Substitutions in a nanobody directed at a helix-turn-helix protein

The target is a helix-turn-helix domain-containing protein from Eubacteriales.

Target sequence: MNDRIKELRSALGMNQTEFGKQIGIKQTTVAGYENGTRAPSDAVVLSICREFHVSEAWLRDGIEPMYVAMDDSDELNRIFEEIGASDDELIKAAIRVYWRLDEREKAAIGKLTSDLVAELDKKKNPGE

Starting nanobody, numbered sequentially along the chain: EVQLVESGGGLVQAGGSLRLSCVASGITIGSDTMAWYRQPPGNERDWVATILGSRTWYADSVKGRFTVSRDNAKNTLYLQMNSLEPEDTATYYCWDTENDIWGQGTLVTVSS

Here is the predicted structure of the unmutated complex.
């Protein structure tokens, strides 16, 4: 576990002081975890996993992957922030036009999309 | 050729704002873990912020004043710096922690 705490801190680009501050512990305590002179309590392990979005199985036992998966809403929010900050006026216009459609119009697009996918799948998997 | 190039530094009065940019070329930074560091005159490099996907972490000294973000369409990492203090005077570096590539830095000077 001590080597993985150091690996996590290094992957995040933090020194021991700033890593410790994120979870409310002193630099000397982080150094003790990393060099093996101190063992983190279960509460400290959970704090690391919660703060840095790390898998408990990875931190305790080295079971990949290191990070828990980002949920769909976090990814979607990040994408919208990137679109808003971009100069891509086409995607912004497309989002506005789609969002302003009424329910009937959105349903028609949904049906068209479903029908297109089904038609393309006939060509991709013609008898497999 | 792979490089990170910082820009947006300069002289600003205390209480002012600056936005730093870090443009990647030769690599796509995508969802890479990226960090900002700063080196005050005569001192070592200090961690400022880290971004991983939508997740961000900040040094206590900059929390609430600085915001890290990225624009993948422009292959660019940003650092928005608000409420600047003279203690923020430093050369600011971006770092792709996954590829271990540092930029050359951009100087920020905050006058009182």
């Amino acid at each position: 576990m001590n080597d993985r705490i150091k690996e996590l801190r290094s992957a995040l680009g933090m020194n021991q002081t700033e890593f410790g501050k994120q979870i409310g512990i002193k630099q000397t305590t982080v150094a003790g975890y990393e060099n093996g002179t101190r063992a983190p309590s279960d509460a400290v392990v959970l704090s690391i996993c919660r703060e840095f979005h790390v898998s408990e199985a990875w931190l305790r036992d080295g079971i990949e992957p290191m990070y828990v998966a980002m949920d769909d809403s976090d990814e979607l929010n990040r994408i919208f922030e990137e679109i808003g900050a971009s100069d891509d006026e086409l995607i912004k216009a497309a989002i506005r036009v789609y969002w302003r459609l009424d329910e009937r119009e959105k349903a028609a697009i949904g049906k068209l999309t479903s029908d297109l996918v089904a038609e393309l799948d006939k060509k991709k998997n013609p008898g497999e | 050729e792979v490089q990170l190039v910082e820009s947006g530094g300069g002289l600003v009065q205390a209480g002012g704002s600056l936005r730093l940019s870090c443009v990647a070329s030769g690599i796509t930074i995508g969802s890479d873990t990226m960090a900002w560091y700063r080196q005050p005159p005569g001192n070592e490099r200090d961690w400022v912020a880290t971004i991983l996907g939508s997740r961000t972490w900040y040094a206590d000294s900059v929390k609430g004043r600085f915001t890290v973000s990225r624009d993948n369409a422009k292959n660019t990492l940003y650092l928005q710096m608000n409420s600047l203090e003279p203690e923020d005077t430093a050369t600011y570096y971006c770092w792709d922690t996954e590829n271990d590539i540092w930029g050359q830095g951009t100087l920020v000077t905050v006058s009182s």

All structures and binding outcomes described here are computed predictions, not measurements.

Trial 1. Ser54Gln lengthens a residue in the binder's CDR2 loop that rests against the target's Asp74 and Arg78. Predicted affinity stays about level with the starting design. Glutamine keeps the contact with Arg78 and exchanges Asp74 for Met70, apparently an even trade. The starting sequence remains the working design.

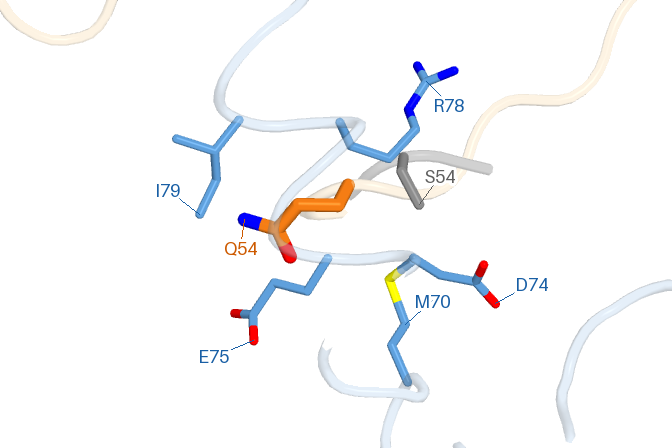
Ser54Gln near target Met70, Asp74 and Arg78, with the old side chain gray, the new one orange and target residues blue. In every panel, a dashed line is a polar contact in that particular model; a bond that most other predictions lack is treated as absent in the text.

Trial 2. Arg55Tyr replaces a CDR2 arginine lying against the target's His53 and Met70 with a neutral aromatic ring. The variant should bind less tightly than the working design. It cannot be placed reliably on the target, so no contacts explain the loss. Arg55 stays.

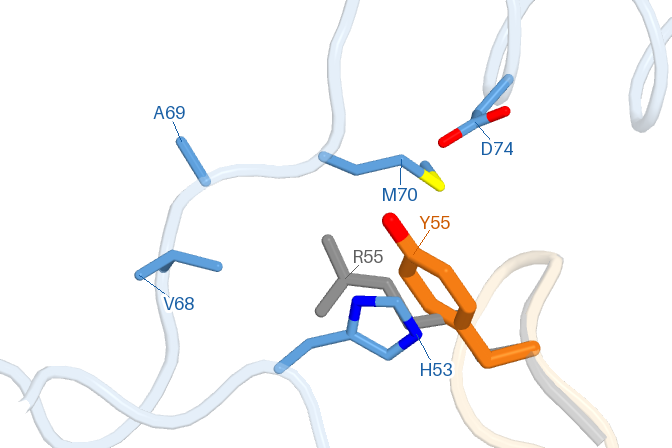
Arg55Tyr laid onto the earlier design's pose, near target His53, Met70 and Asp74.

Trial 3. Leu52Ile moves the branch point of a CDR2 side chain that leans on the target's Tyr67. With this substitution, the predicted interaction is undermined. The binding geometry is uncertain, but branching next to the backbone may suit the loop poorly even though hydrophobicity is conserved. Leu52 is kept.

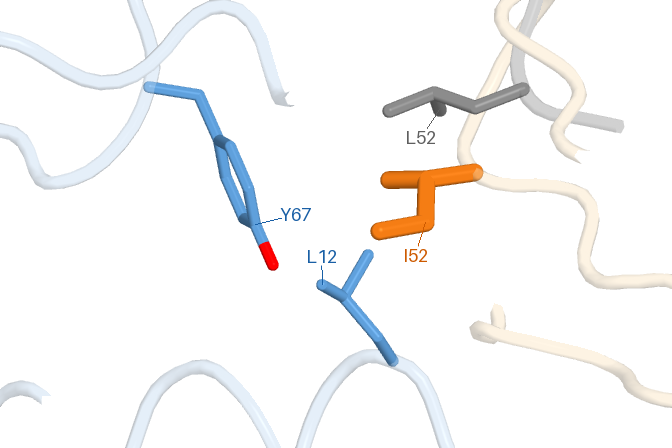
Leu52Ile with target Leu12 and Tyr67.

Trial 4. Gly53Phe/Trp57Ile alters two CDR2 residues. Gly53 only grazes the target's Arg78, whereas Trp57 contacts its Leu12, Met14 and Phe52 and hydrogen-bonds to Glu51, backbone included. The net effect is to reduce predicted binding. No dependable arrangement emerges, and either crowding at position 53 or loss of the indole could be responsible. Neither substitution is adopted.

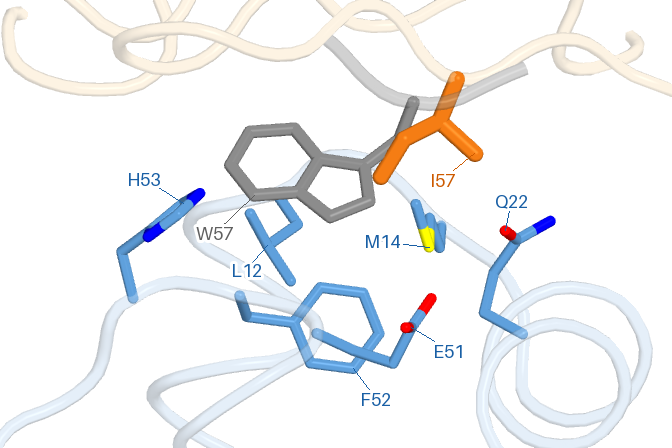
Trp57Ile with target Leu12, Met14, Glu51 and Phe52.

Trial 5. Thr50Ser removes a methyl group from a CDR2 residue that touches the target's Leu12 and hydrogen-bonds to its backbone. Predicted affinity is reduced. The model gives no trustworthy placement; since serine retains a hydroxyl, the methyl may help to orient that group or fill space beside Leu12. Thr50 remains.

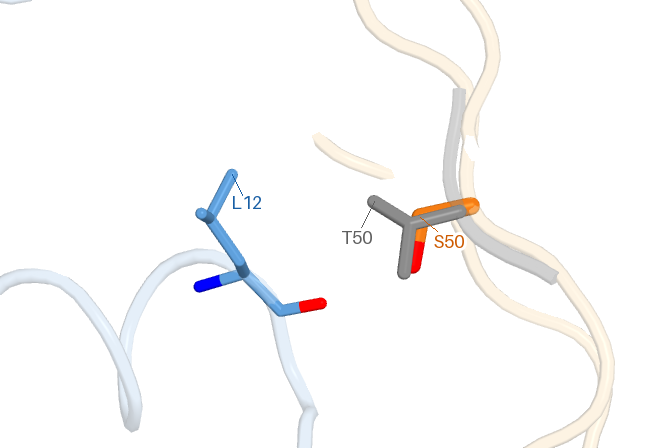
Thr50Ser laid onto the earlier design's pose, beside target Leu12.

Trial 6. Ser54Tyr puts a phenolic ring in place of the small CDR2 side chain that meets the target's Asp74 and Arg78. Predicted affinity improves over the working design. Tyrosine keeps both contacts and adds Met70 and Glu75, although the binder's framework Trp47 loses touch with target Gly13. The broad ring probably covers methionine and the arginine stem better than serine or glutamine can, while its hydroxyl suits the charged surroundings. Ser54Tyr enters the working design.

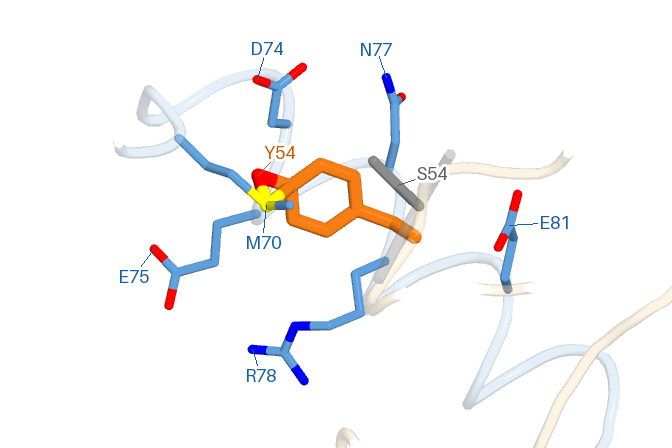
Ser54Tyr with target Met70, Asp74, Glu75 and Arg78.

Trial 7. Thr97Glu introduces an acid into CDR3, where threonine hydrogen-bonds to the backbone of the target's Ala11. The variant should bind far less tightly than the working design, and its position on the target is unresolved. Ala11 lies near the end of a helix, where exposed carbonyl oxygens favor hydrogen-bond donors; a carboxylate cannot donate and may be repelled. Thr97 is retained.

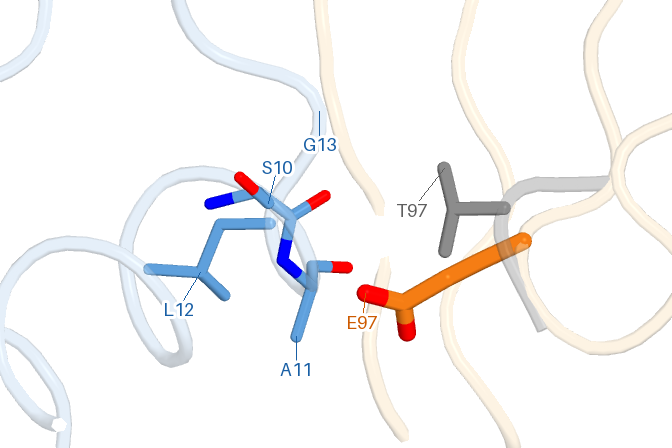
Thr97Glu laid onto the earlier design's pose, near target Ser10, Ala11 and Leu12.

Trial 8. Leu52Phe/Arg55Asp enlarges the binder residue beside the target's Tyr67 and reverses the charge of Arg55, which touches target His53 and Met70 and now forms a salt bridge with Asp74. The predicted interaction is severely undermined, and no credible complex results. Aspartate could repel Asp74, or phenylalanine could crowd Tyr67; the trial does not separate these effects. Both are discarded.

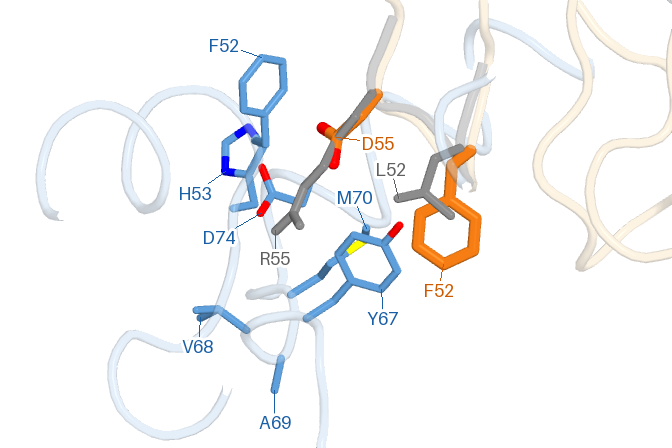
Leu52Phe/Arg55Asp laid onto the earlier design's pose, near target His53, Tyr67, Met70 and Asp74.

Trial 9. Arg55Tyr is made again, now beside Tyr54, replacing the arginine that contacts the target's His53 and Met70 and pairs with Asp74. The effect is a large boost in predicted binding. Tyrosine keeps the His53 and Met70 contacts and gives up the salt bridge. The only difference from trial 2 is position 54, so the benefit depends on that neighbor. The two rings may steady each other around Met70, though the contacts alone do not explain the size of the gain. The working design now carries Tyr54 and Tyr55.

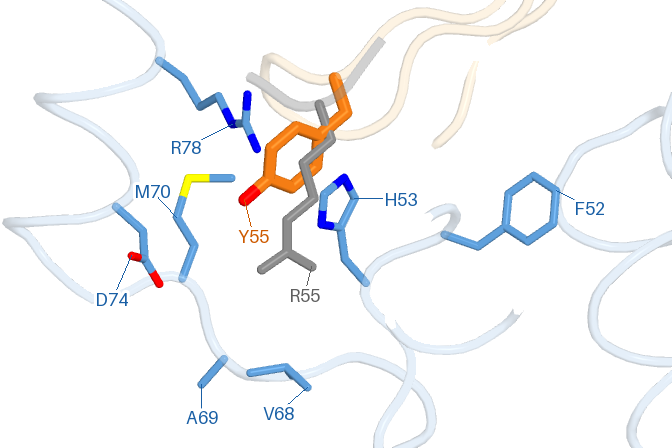
Arg55Tyr with target His53, Met70, Asp74 and Arg78.

Trial 10. Tyr54Asp/Tyr58Phe changes two CDR2 tyrosines. In the working design, Tyr54 lies against the target's Met70, Glu75 and Arg78 and hydrogen-bonds to Glu75, while Tyr58 just brushes target Gln22. Predicted affinity is sharply reduced, with no well-defined binding mode. Losing a ring and placing an acid near Glu75 seems the likelier cause, but the missing hydroxyl at position 58 may contribute. Both tyrosines stay.

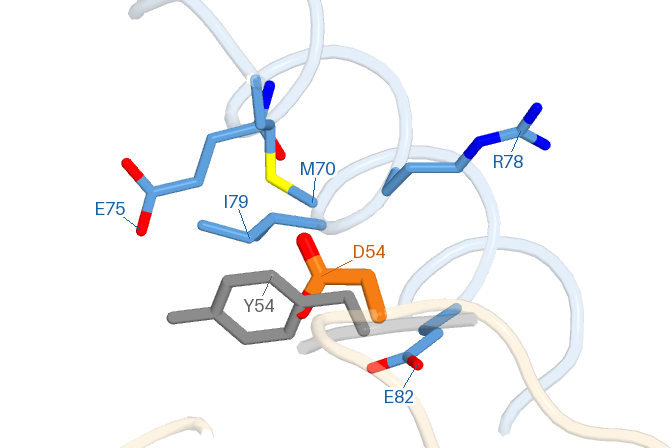
Tyr54Asp laid onto the earlier design's pose, near target Met70, Glu75 and Arg78.

Trial 11. Tyr54Lys exchanges the ring that meets the target's Met70, Glu75 and Arg78 for a flexible, positively charged chain. Predicted affinity falls far below that of the working design. The variant finds no reliable position on the target. Despite the nearby acids, lysine probably cannot replace the ring's flat surface, and target Arg78 may repel it. Tyr54 is kept.

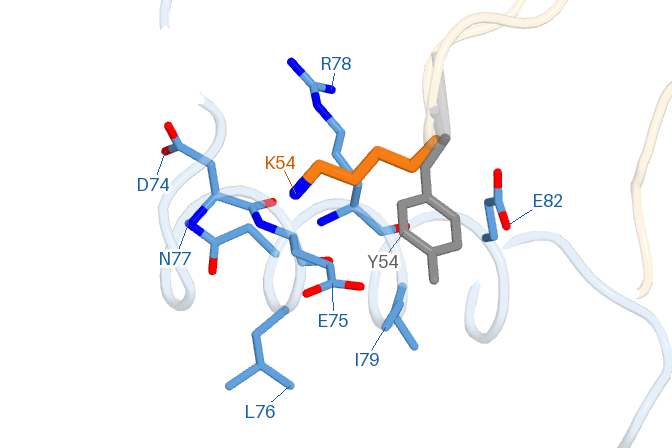
Tyr54Lys laid onto the earlier design's pose, near target Asp74, Glu75 and Arg78.

Trial 12. Tyr55Phe/Trp57Leu removes the hydroxyl from the ring beside the target's His53 and Met70 and shrinks Trp57, which now touches target Leu12, Met14, Gln22, Glu51, Phe52 and His53 and hydrogen-bonds to Glu51. The variant should bind much less tightly. Phenylalanine preserves the contacts of Tyr55, but leucine reaches only Met14 and Phe52, and a new contact from binder Trp47 to target Gln22 does not compensate. This points toward the lost indole without clearing Tyr55Phe. The pair is set aside.

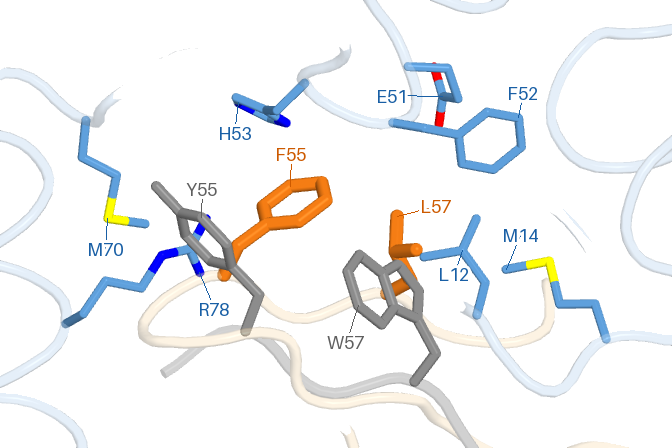
Tyr55Phe/Trp57Leu with target Met14, Glu51, Phe52, His53 and Met70.

Trial 13. Tyr54Arg places a guanidinium group where tyrosine covers the target's Met70 and Arg78 and hydrogen-bonds to Glu75. The predicted interaction is greatly weakened. Arginine forms a salt bridge with target Asp74 but abandons all of the tyrosine's partners. An exposed ion pair, which must compete with water, appears to be a poor replacement for broad ring contact. The working design is unchanged.

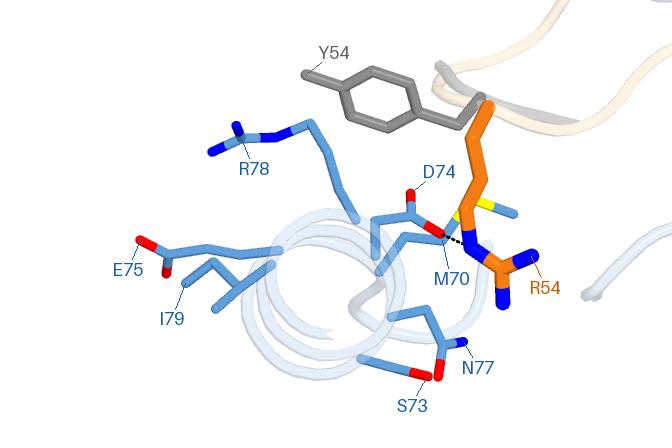
Tyr54Arg with target Met70, Asp74, Glu75 and Arg78.

Trial 14. Tyr55Leu/Tyr58Arg sets an aliphatic side chain in place of the ring against the target's His53 and Met70, and a basic one where Tyr58 skims target Gln22. Together they reduce predicted binding. Leucine keeps both contacts and adds target Arg78, and Arg58 hydrogen-bonds to Gln22 through its own backbone. Binder Trp47 also reaches Gln22, while Trp57 loses target His53. Leucine may fit less closely than a ring, but the contacts give no clear explanation and neither substitution is isolated. Neither is carried forward.

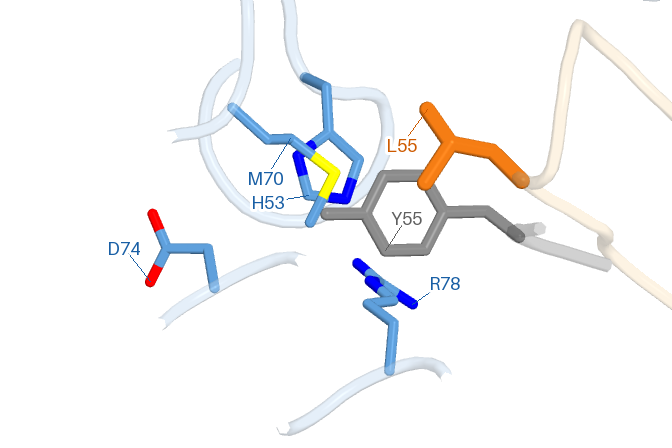
Tyr55Leu with target His53, Met70 and Arg78.

Trial 15. Trp57Ile, this time alone, replaces the indole that spans the target's Leu12, Met14, Gln22, Glu51, Phe52 and His53. Predicted affinity is greatly reduced. Like leucine, isoleucine touches only Met14 and Phe52, and the hydrogen bond to Glu51 disappears. Hydrophobicity alone seems insufficient: the site appears to need tryptophan's breadth and its hydrogen-bond donor. Trp57 stays.

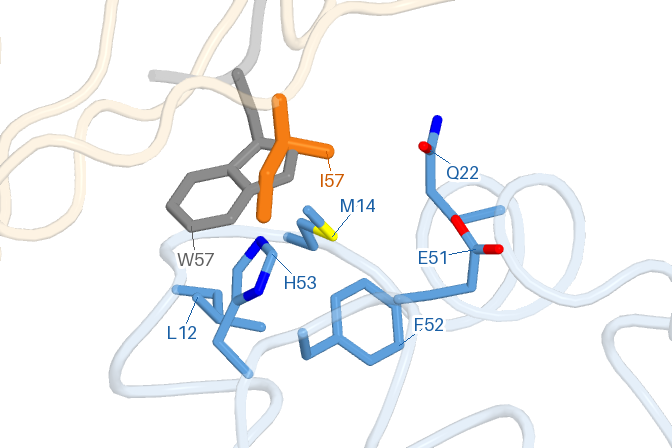
Trp57Ile with target Leu12, Met14, Gln22, Glu51, Phe52 and His53.

Trial 16. Thr50Ile/Tyr55Lys changes the residue that hydrogen-bonds to the backbone of the target's Leu12, along with the ring that meets target His53 and Met70. Predicted affinity is much diminished, and the geometry of the complex is in doubt. Isoleucine lacks a hydroxyl and lysine lacks an aromatic face, so either could account for the decline. Thr50 and Tyr55 are retained.

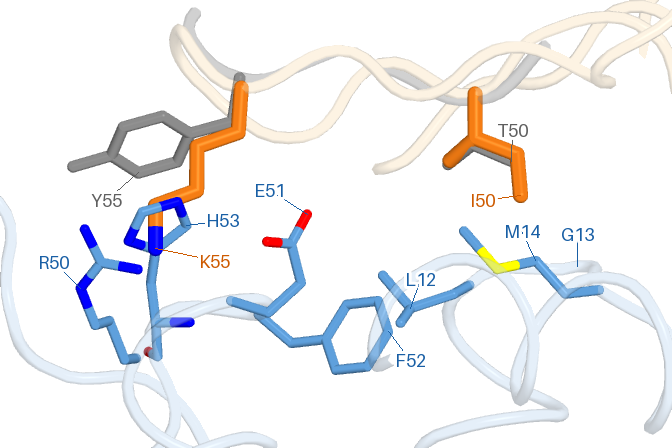
Thr50Ile/Tyr55Lys laid onto the earlier design's pose, near target Leu12, Phe52 and His53.

Trial 17. Leu52Arg/Thr97Asn alters the CDR2 residue against the target's Tyr67 and the CDR3 residue that hydrogen-bonds to the backbone of target Ala11. The variant should bind more tightly than the working design. Arginine keeps the Tyr67 contact and adds a hydrogen bond to the backbone of target Phe52, while asparagine rests against Ala11 without the former bond. Binder Trp57 loses its close packing with target Gln22, Glu51 and His53 but still hydrogen-bonds to Glu51. Arginine's long stem and donor tip offer a plausible reason for the gain, though neither substitution is tested alone. Both join the working design.

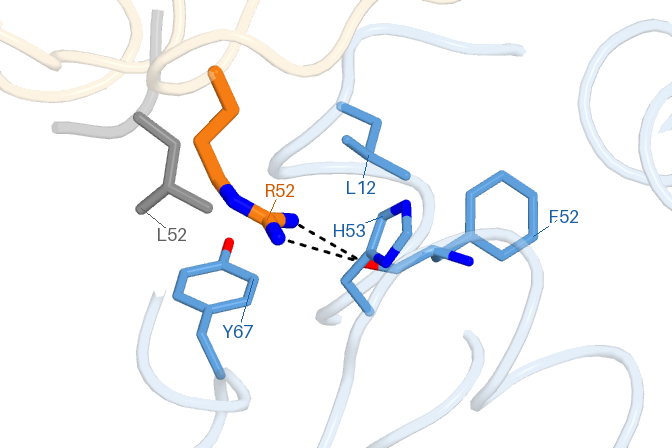
Leu52Arg with target Leu12, Phe52, His53 and Tyr67.

The best design overall carries Leu52Arg/Ser54Tyr/Arg55Tyr/Thr97Asn. It is predicted to bind far more tightly than the starting nanobody, and its interface is modelled with confidence.

Final sequence: EVQLVESGGGLVQAGGSLRLSCVASGITIGSDTMAWYRQPPGNERDWVATIRGYYTWYADSVKGRFTVSRDNAKNTLYLQMNSLEPEDTATYYCWDNENDIWGQGTLVTVSS

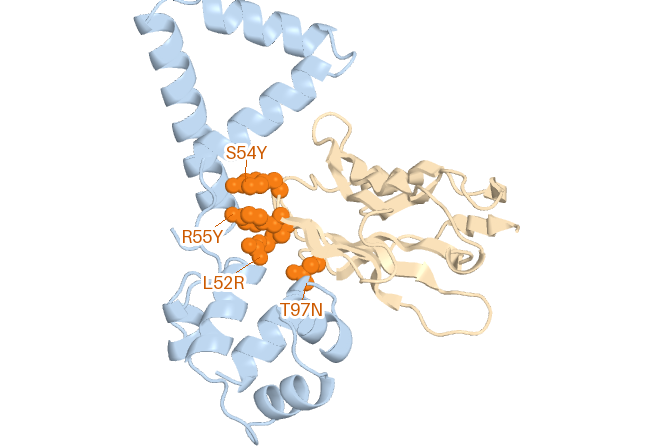
The whole final complex, with the target pale blue, the binder pale orange and side chains that differ from the start as orange spheres.

For this target, the predictions favor an interface carried mainly by aromatic residues in the binder's CDR2. Trp57 covers the target's Leu12, Met14 and Phe52 and hydrogen-bonds to Glu51. Tyr54 lies against target Met70, Glu75 and Arg78, and Tyr55 against His53 and Met70, with tyrosine at 55 favored only once Tyr54 is present.

Around these rings, the predictions favor threonine at binder position 50, bonded to the backbone of target Leu12. They also favor the combination of a long hydrogen-bond donor, arginine, at 52 and a small neutral amide, asparagine, at 97. The binder's Tyr37 and Trp95 meet target Gly13, and its Trp47 meets Met14 and Glu18, but these positions are never varied. Tyr58 bonds to target Gln22 through its backbone, and its side-chain preference is unsettled.

The predictions argue against a smaller aliphatic residue at binder position 57, lysine or arginine at 54, glutamate at 97, and even the conservative changes to serine at 50 and isoleucine at 52. Aspartate at 54 and aspartate, lysine, leucine or phenylalanine at 55 also fare poorly, though only in paired substitutions. Near the target's Asp74 and Glu75, the models prefer broad, neutral rings to a salt bridge.